The target is a DUF7053 domain-containing protein from Mycena.

Target sequence: MRFRLGLAVLAFASSSAGHVVTRRSIFDKTSIITSTKHINAPLDAVIATLHDFQTMINLNPLVTSSVQDSTDPNKFTITDELPLIPSLGLSFPTTYVAEFEALPDGMNTNNSAQAGVSLHNEWRAVANATGGTDLTETDTLTANFLLTGIVTDELTTSHNQLMDALAAKLEAENPQ

Starting nanobody, numbered sequentially along the chain: EVQLVESGGGLVQAGGSLRLSCVASGITIRDHMMAWYRQPPGNERDWVATIWDDTTSYADSVKGRFTVSRDNAKNTLYLQMNSLEPEDTATYYCWDNDNKIWGQGTLVTVSS

Modelled complex:
Amino acid sequence: MRFRLGLAVLAFASSSAGHVVTRRSIFDKTSIITSTKHINAPLDAVIATLHDFQTMINLNPLVTSSVQDSTDPNKFTITDELPLIPSLGLSFPTTYVAEFEALPDGMNTNNSAQAGVSLHNEWRAVANATGGTDLTETDTLTANFLLTGIVTDELTTSHNQLMDALAAKLEAENPQ
Amino acid sequence: EVQLVESGGGLVQAGGSLRLSCVASGITIRDHMMAWYRQPPGNERDWVATIWDDTTSYADSVKGRFTVSRDNAKNTLYLQMNSLEPEDTATYYCWDNDNKIWGQGTLVTVSS
Repeated sequence: MRFRLGLAVLAFASSSAGHVVTRRSIFDKTSIITSTKHINAPLDAVIATLHDFQTMINLNPLVTSSVQDSTDPNKFTITDELPLIPSLGLSFPTTYVAEFEALPDGMNTNNSAQAGVSLHNEWRAVANATGGTDLTETDTLTANFLLTGIVTDELTTSHNQLMDALAAKLEAENPQ
Repeated sequence: EVQLVESGGGLVQAGGSLRLSCVASGITIRDHMMAWYRQPPGNERDWVATIWDDTTSYADSVKGRFTVSRDNAKNTLYLQMNSLEPEDTATYYCWDNDNKIWGQGTLVTVSS
């Protein structure tokens, strides 16, 4: 195997400027990833941080820039540095549109990237009966089957780091 | 015509208080997710507060000082701003998330 397929596919998708056509096919694969973390912070503090979309974006270790849409404050254009070949230090900038939706008990995101990659995140917070908050993130990734392995691995790593950073922030701000 | 109109901005000394109003016309804001945003001079627009039903959320920088509320009979959203600081200087905007519309903005200037 002389070439990584993920690098070539990402470069190809960036040429679709001018309009976005989202098409699903039988070659698309959907993966669902669920993570839960206990956070030693009050429920209302966790929910308020989830509703601070800029803070949530900044906690993602892959993000290098973000721009809020001028007319819809729930929409952001985000650029990540996606590590395609981490052992060689090779990474690729990937730009996508994220749409955030605040909910009374959490927050959702819809993310559309090139090459037909789409990601839906659901964040839900529940008070723990013995104190603190249980936070669950459910990620639904849809991508071409050639991409799903690489994209799933990078998302799992970055979102685990995001969840850890979020918990650390909230626990530092809400000491017991 | 459908619009949101903010009022109540002005010049105030640090430590002072202001109450902003956002009157909706042509729409009813009952049960809508409503928010306040602010844009400091020369900077990007920042989220301030959100209200839906009985639930409120606040940015860390204003928590404990600002209170968002609504009066459905008057079709009006409010922002009570207490203990104002020079860093609160901005144009404040009302946002109706359900209808995706902005108000025109009201300028708040906090002097030291």

All structures and effects on binding described here are computed predictions, not measurements.

## Positions 57 and 95

Is the nanobody variant with S57→G and W95→I a gain, a loss or neutral for predicted binding? A large loss. In the parent sequence, S57 in CDR2 rests against the target's helical A48 and H51 and hydrogen-bonds to H51, while W95 in CDR3 lies against the target's P73. The swaps remove a hydroxyl and an aromatic ring, and the variant finds no reliable pose. Either could be responsible.

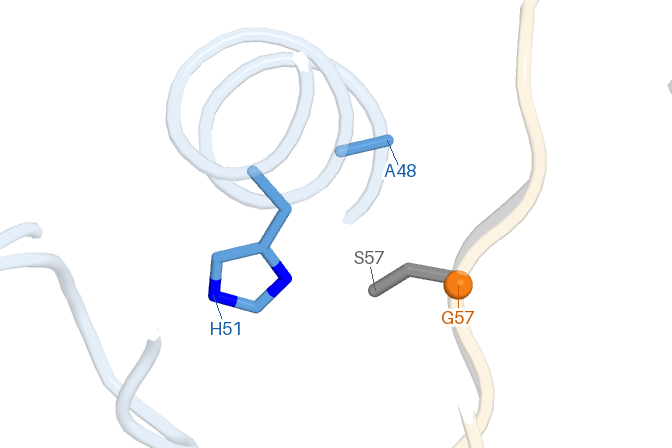
S57→G on the parent's pose near target A48 and H51, with the old side chain gray, the new one orange and target residues blue. Here and below, any dashes link polar atoms that lie close in one sampled model; the text counts only contacts that most of the models share.

## Position 58

In what direction, if any, would Y58→L move predicted binding? Upward. Both tyrosine and leucine at this CDR2 position only graze the target's A48, and the binder's framework R45 loses its hydrogen bond to the backbone of target D69. These contacts do not explain the gain. L58 joins the parent sequence.

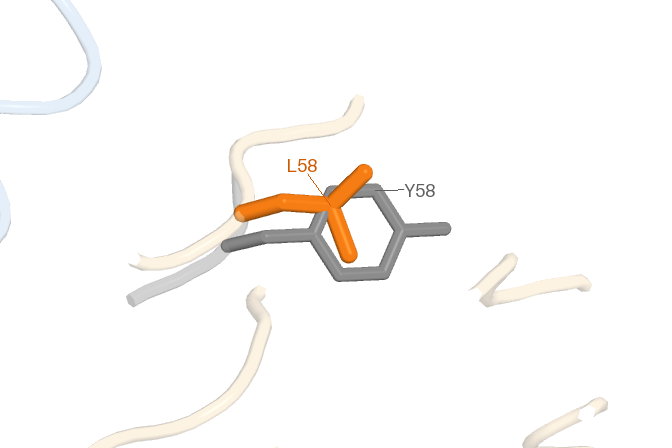
Y58→L, with no target residue close enough to draw.

## Positions 33 and 57

Do M33→S and S57→Y together reduce predicted binding? Yes, sharply. Serine is probably too short to reach the target's A102 as M33 in CDR1 does, and tyrosine may crowd the helix where the binder's S57 fits. No dependable pose emerges, and the two effects cannot be separated.

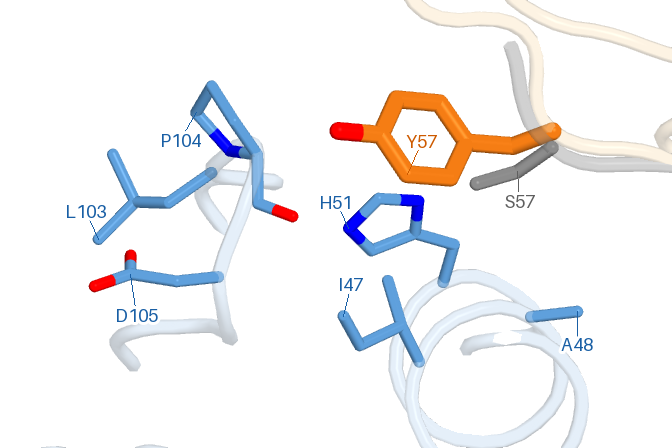
S57→Y on the parent's pose, near target A48, H51, L103 and P104.

## Position 55

Is T55→L predicted to be an improvement or a regression? A regression. T55 in CDR2 has no consistent contact with the target, whereas leucine settles against its P104. The contacts leave the loss unexplained, but they show that touching more of the target need not help.

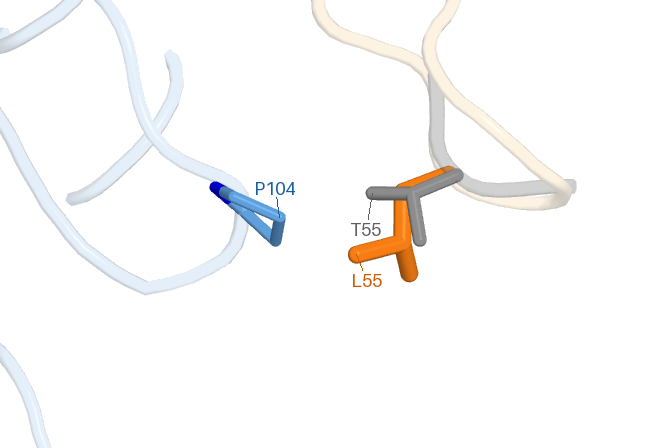
T55→L beside target P104.

## Positions 57 and 58

Does pairing S57→A with L58→I weaken predicted binding? Yes, it does. The nanobody adopts a different pose. Its residue 57 leaves the target's A48 and H51 for L59, and its residue 58 brushes the target's N58 instead of A48. Alanine cannot keep serine's hydrogen bond to H51, which may release the original pose, though both swaps are candidates.

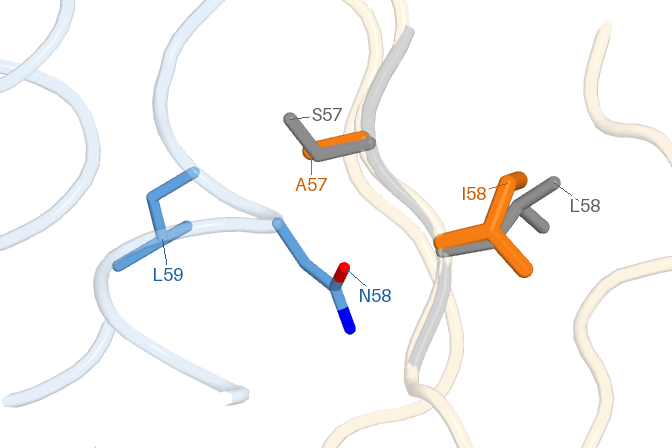
S57→A and L58→I near target N58 and L59, with the earlier binder laid onto the new pose.

## Positions 30 and 52

Following R30→S and W52→I, how does the binder compare with the parent sequence? It is predicted to bind far better. Position 30 in CDR1 has no lasting target contact either way. In CDR2, the parent's W52 lies against the target's P104, while isoleucine nestles against A102, L103 and P104, and the binder's T55 now reaches P104 too.

A compact, branched side chain may suit this nonpolar stretch better than a broad ring. That points to I52, although neither swap is tested alone. Both are carried forward.

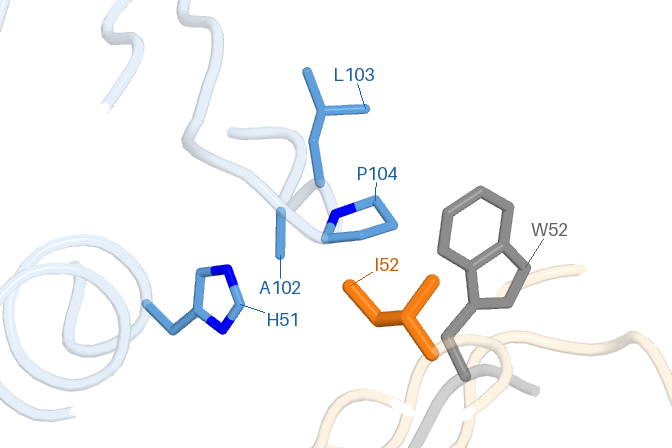
W52→I among target H51, A102, L103 and P104.

## Position 53

Is D53→G a gain, a loss or neutral for modelled binding? A heavy loss, with no convincing pose. The binder's D53 makes only glancing contact with the target's P104, too little to explain this. Perhaps aspartate helps hold CDR2 in shape and glycine leaves the loop too flexible.

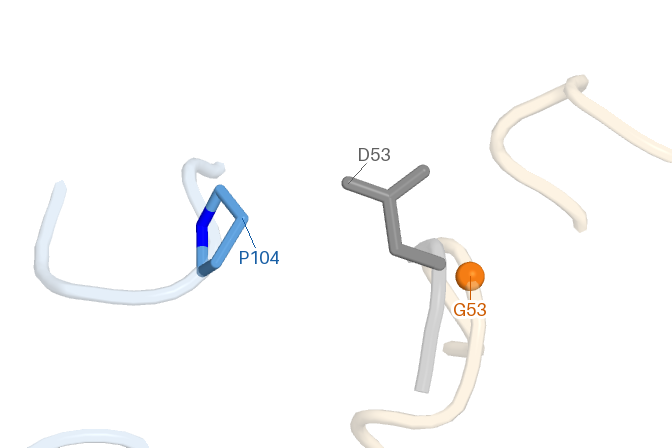
D53→G on the parent's pose, beside target P104.

## Position 55 again

Which way, if any, would T55→A move predicted binding? It stays about level. The binder's threonine now rests on the target's P104, which alanine only skims, so that contact seems to contribute little. Given the earlier leucine result, this position may tolerate shrinking better than growing. The parent sequence keeps T55.

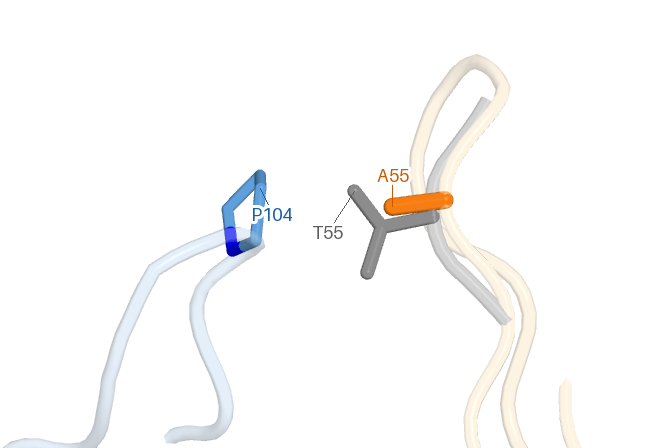
T55→A beside target P104.

## Position 33

Does M33→Y reduce predicted binding? No, it increases it. Tyrosine keeps methionine's contact with the target's A102 and adds hydrogen bonds to N74 and the A102 backbone. The binder's W95 also gains contact with target D72. A ring tipped with a hydroxyl can both pack and hydrogen-bond, which plausibly suits this spot between a target strand and loop. Y33 enters the parent sequence.

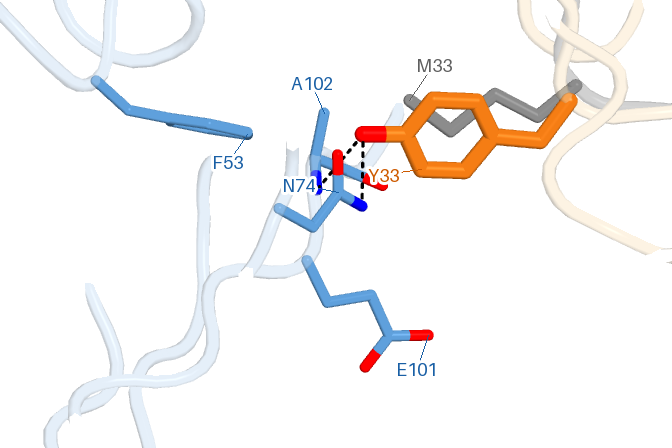
M33→Y near target F53, N74, E101 and A102.

## Position 52

For predicted binding, is I52→A an improvement or a regression? A severe regression, leaving no reliable pose. Alanine's methyl group probably cannot fill the space that the binder's isoleucine occupies against target A102, L103 and P104. This single swap supports a central role for I52.

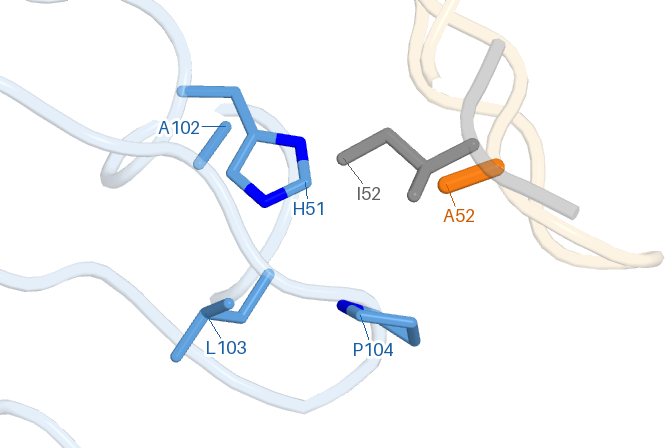
I52→A near target H51, A102, L103 and P104.

## Positions 52 and 95

Do I52→L and W95→F weaken predicted binding? Yes, greatly, and the model cannot place the binder with confidence. Both swaps look conservative. However, leucine branches at a different carbon, which may spoil the fit against target A102, L103 and P104, and phenylalanine offers less surface to target D72 and P73. The loss belongs to the pair.

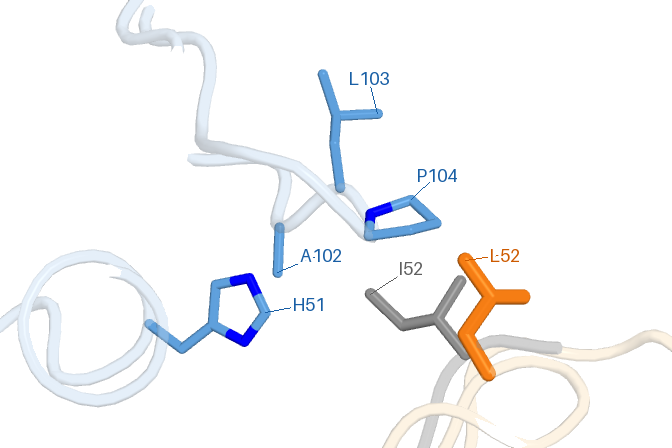
I52→L on the parent's pose, near target H51, A102, L103 and P104.

## Positions 52 and 95 again

With I52→V and W95→M, how does the binder compare with the parent sequence? It is expected to bind far worse, and no clear pose forms. Valine keeps isoleucine's branching but is a carbon short, while methionine replaces the flat ring against target D72 and P73 with a flexible chain. Staying hydrophobic at both positions appears insufficient.

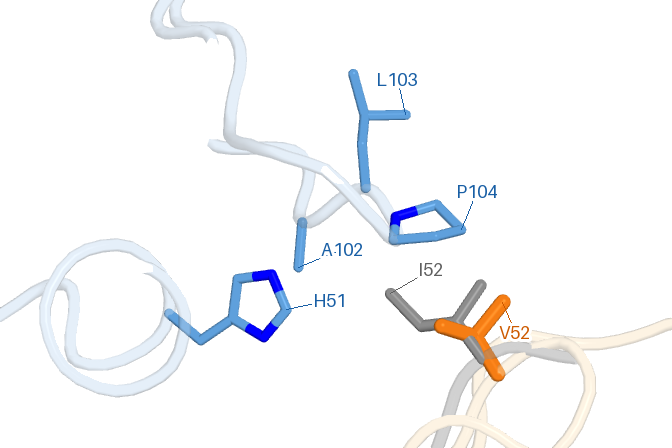
I52→V on the parent's pose, near target H51, A102, L103 and P104.

## Positions 52 and 97

Is I52→V with N97→Y a predicted gain, a loss or neutral? A large loss, without a trustworthy pose. N97 in CDR3 hydrogen-bonds to the target's N74, and the much bulkier tyrosine is unlikely to reproduce that geometry. Valine is shared with the previous variant, which casts suspicion on it, but it is never tested alone.

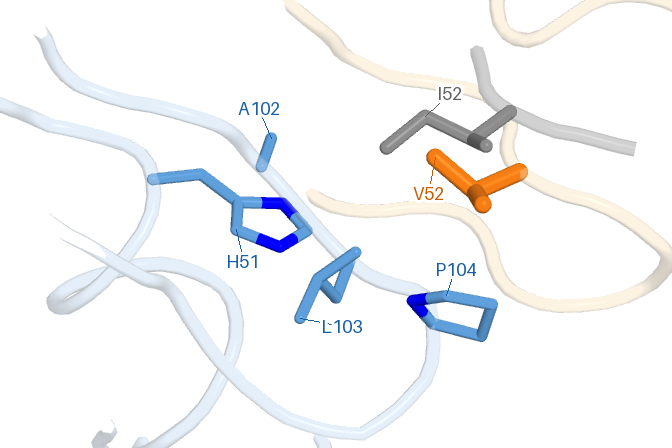
I52→V near target H51, A102, L103 and P104.

## Position 57

In what direction, if any, would S57→G alone move predicted binding? Steeply downward. Glycine loses serine's hydrogen bond and packing with the target's H51 and merely brushes A48. The binder's Y33 also loses its bond to the target's A102 backbone, and W95 loses contact with target D72.

Serine therefore seems to steady the wider interface. This swap might account for the first variant's loss too, although the parent sequence has since changed.

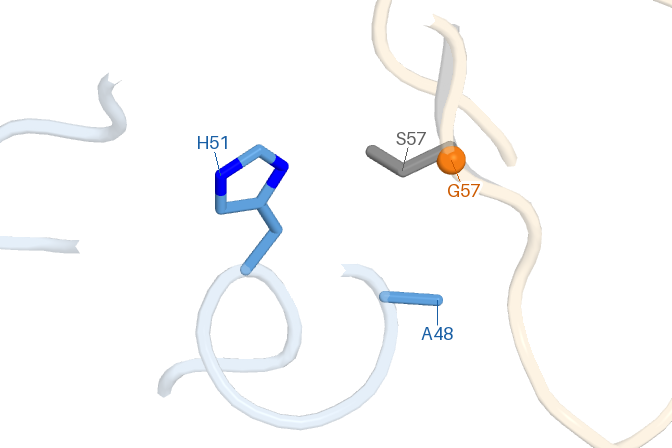
S57→G near target A48 and H51.

## Position 100

Does K100→H reduce modelled binding? Yes, by a wide margin. K100 in CDR3 forms a salt bridge with the target's D72, which the shorter, mostly uncharged histidine hardly reaches. The pose shifts, and the binder's Y33 again loses its bond to the target's A102 backbone, as W95 does its contact with D72. The charge pair likely helps position the nanobody.

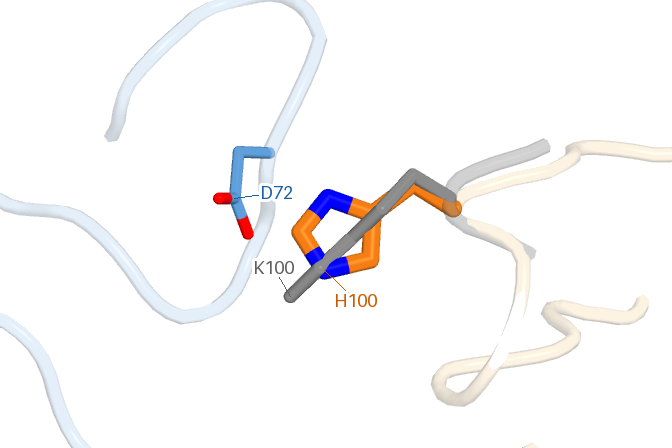
K100→H beside target D72.

## Position 58 again

Is L58→I a predicted improvement or a regression? Neither; it performs on par. Both side chains only graze the target's A48, so their branching seems unimportant. This suggests that S57→A drove the earlier loss when the two were paired, albeit in a different parent sequence. L58 stays.

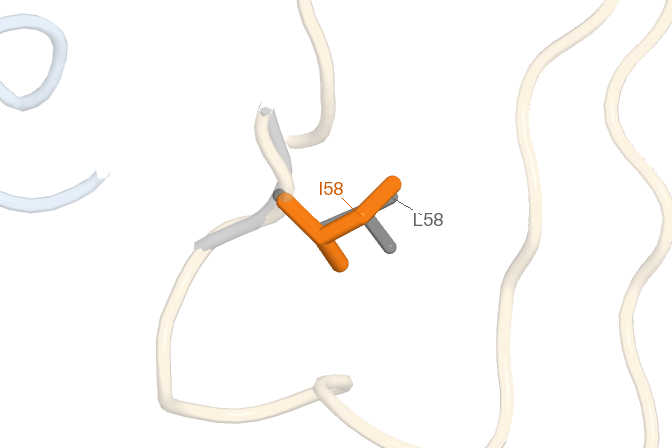
L58→I, with no target residue close enough to draw.

## Positions 58 and 97

Do L58→R and N97→P weaken predicted binding? Yes, drastically, and no reliable pose remains. Arginine brings a long, charged side chain near the target's A48. Proline removes the amide that bonds to target N74 and may distort CDR3. Their separate effects are unknown.

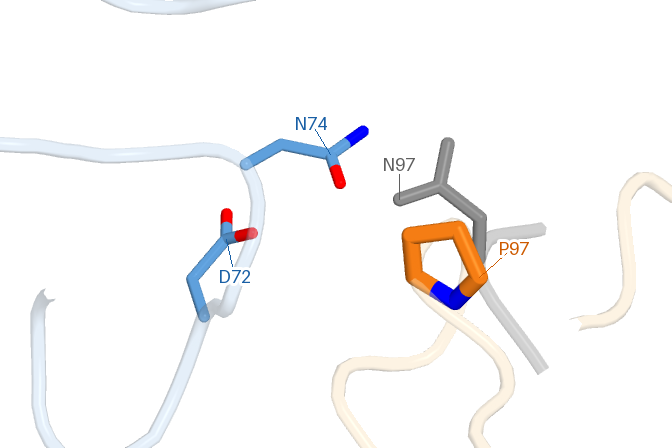
N97→P on the parent's pose, near target D72 and N74.

## What the target favors

The best design carries R30→S, M33→Y, W52→I and Y58→L. It is predicted to bind far better than the starting nanobody, with a confidently modelled interface.

Final sequence: EVQLVESGGGLVQAGGSLRLSCVASGITISDHYMAWYRQPPGNERDWVATIIDDTTSLADSVKGRFTVSRDNAKNTLYLQMNSLEPEDTATYYCWDNDNKIWGQGTLVTVSS

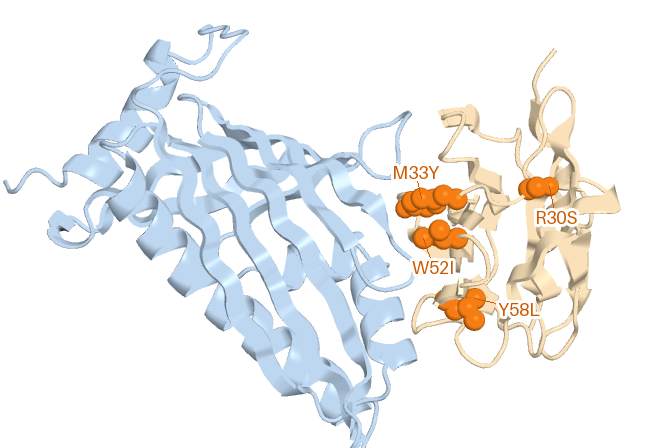
The final complex, with the target pale blue, the binder pale orange and side chains that differ from the start as orange spheres.

Against the target's A102, L103 and P104, the predictions favor isoleucine at binder position 52. Tyrosine at 33 links A102 to N74, and serine at 57 supplies a small hydrogen-bonding partner for the target's H51.

At the target loop from D72 to N74, they favor the binder's K100 for its positive charge, W95 for its broad ring and N97 for its amide, though the last two are only changed alongside other swaps. The framework contributes contacts that no variant tests: Y37 and W102 on target P73, W102 with the T71 backbone, W47 on H51 and D52, and D60 paired with K169 despite the like-charged E173 nearby.

In the binder, position 58 accepts leucine or isoleucine, and 55 accepts threonine or alanine. The predictions argue against alanine at 52, glycine at 53 or 57, leucine at 55 and histidine at 100, and no combination that replaces I52, S57, W95 or N97 is favored.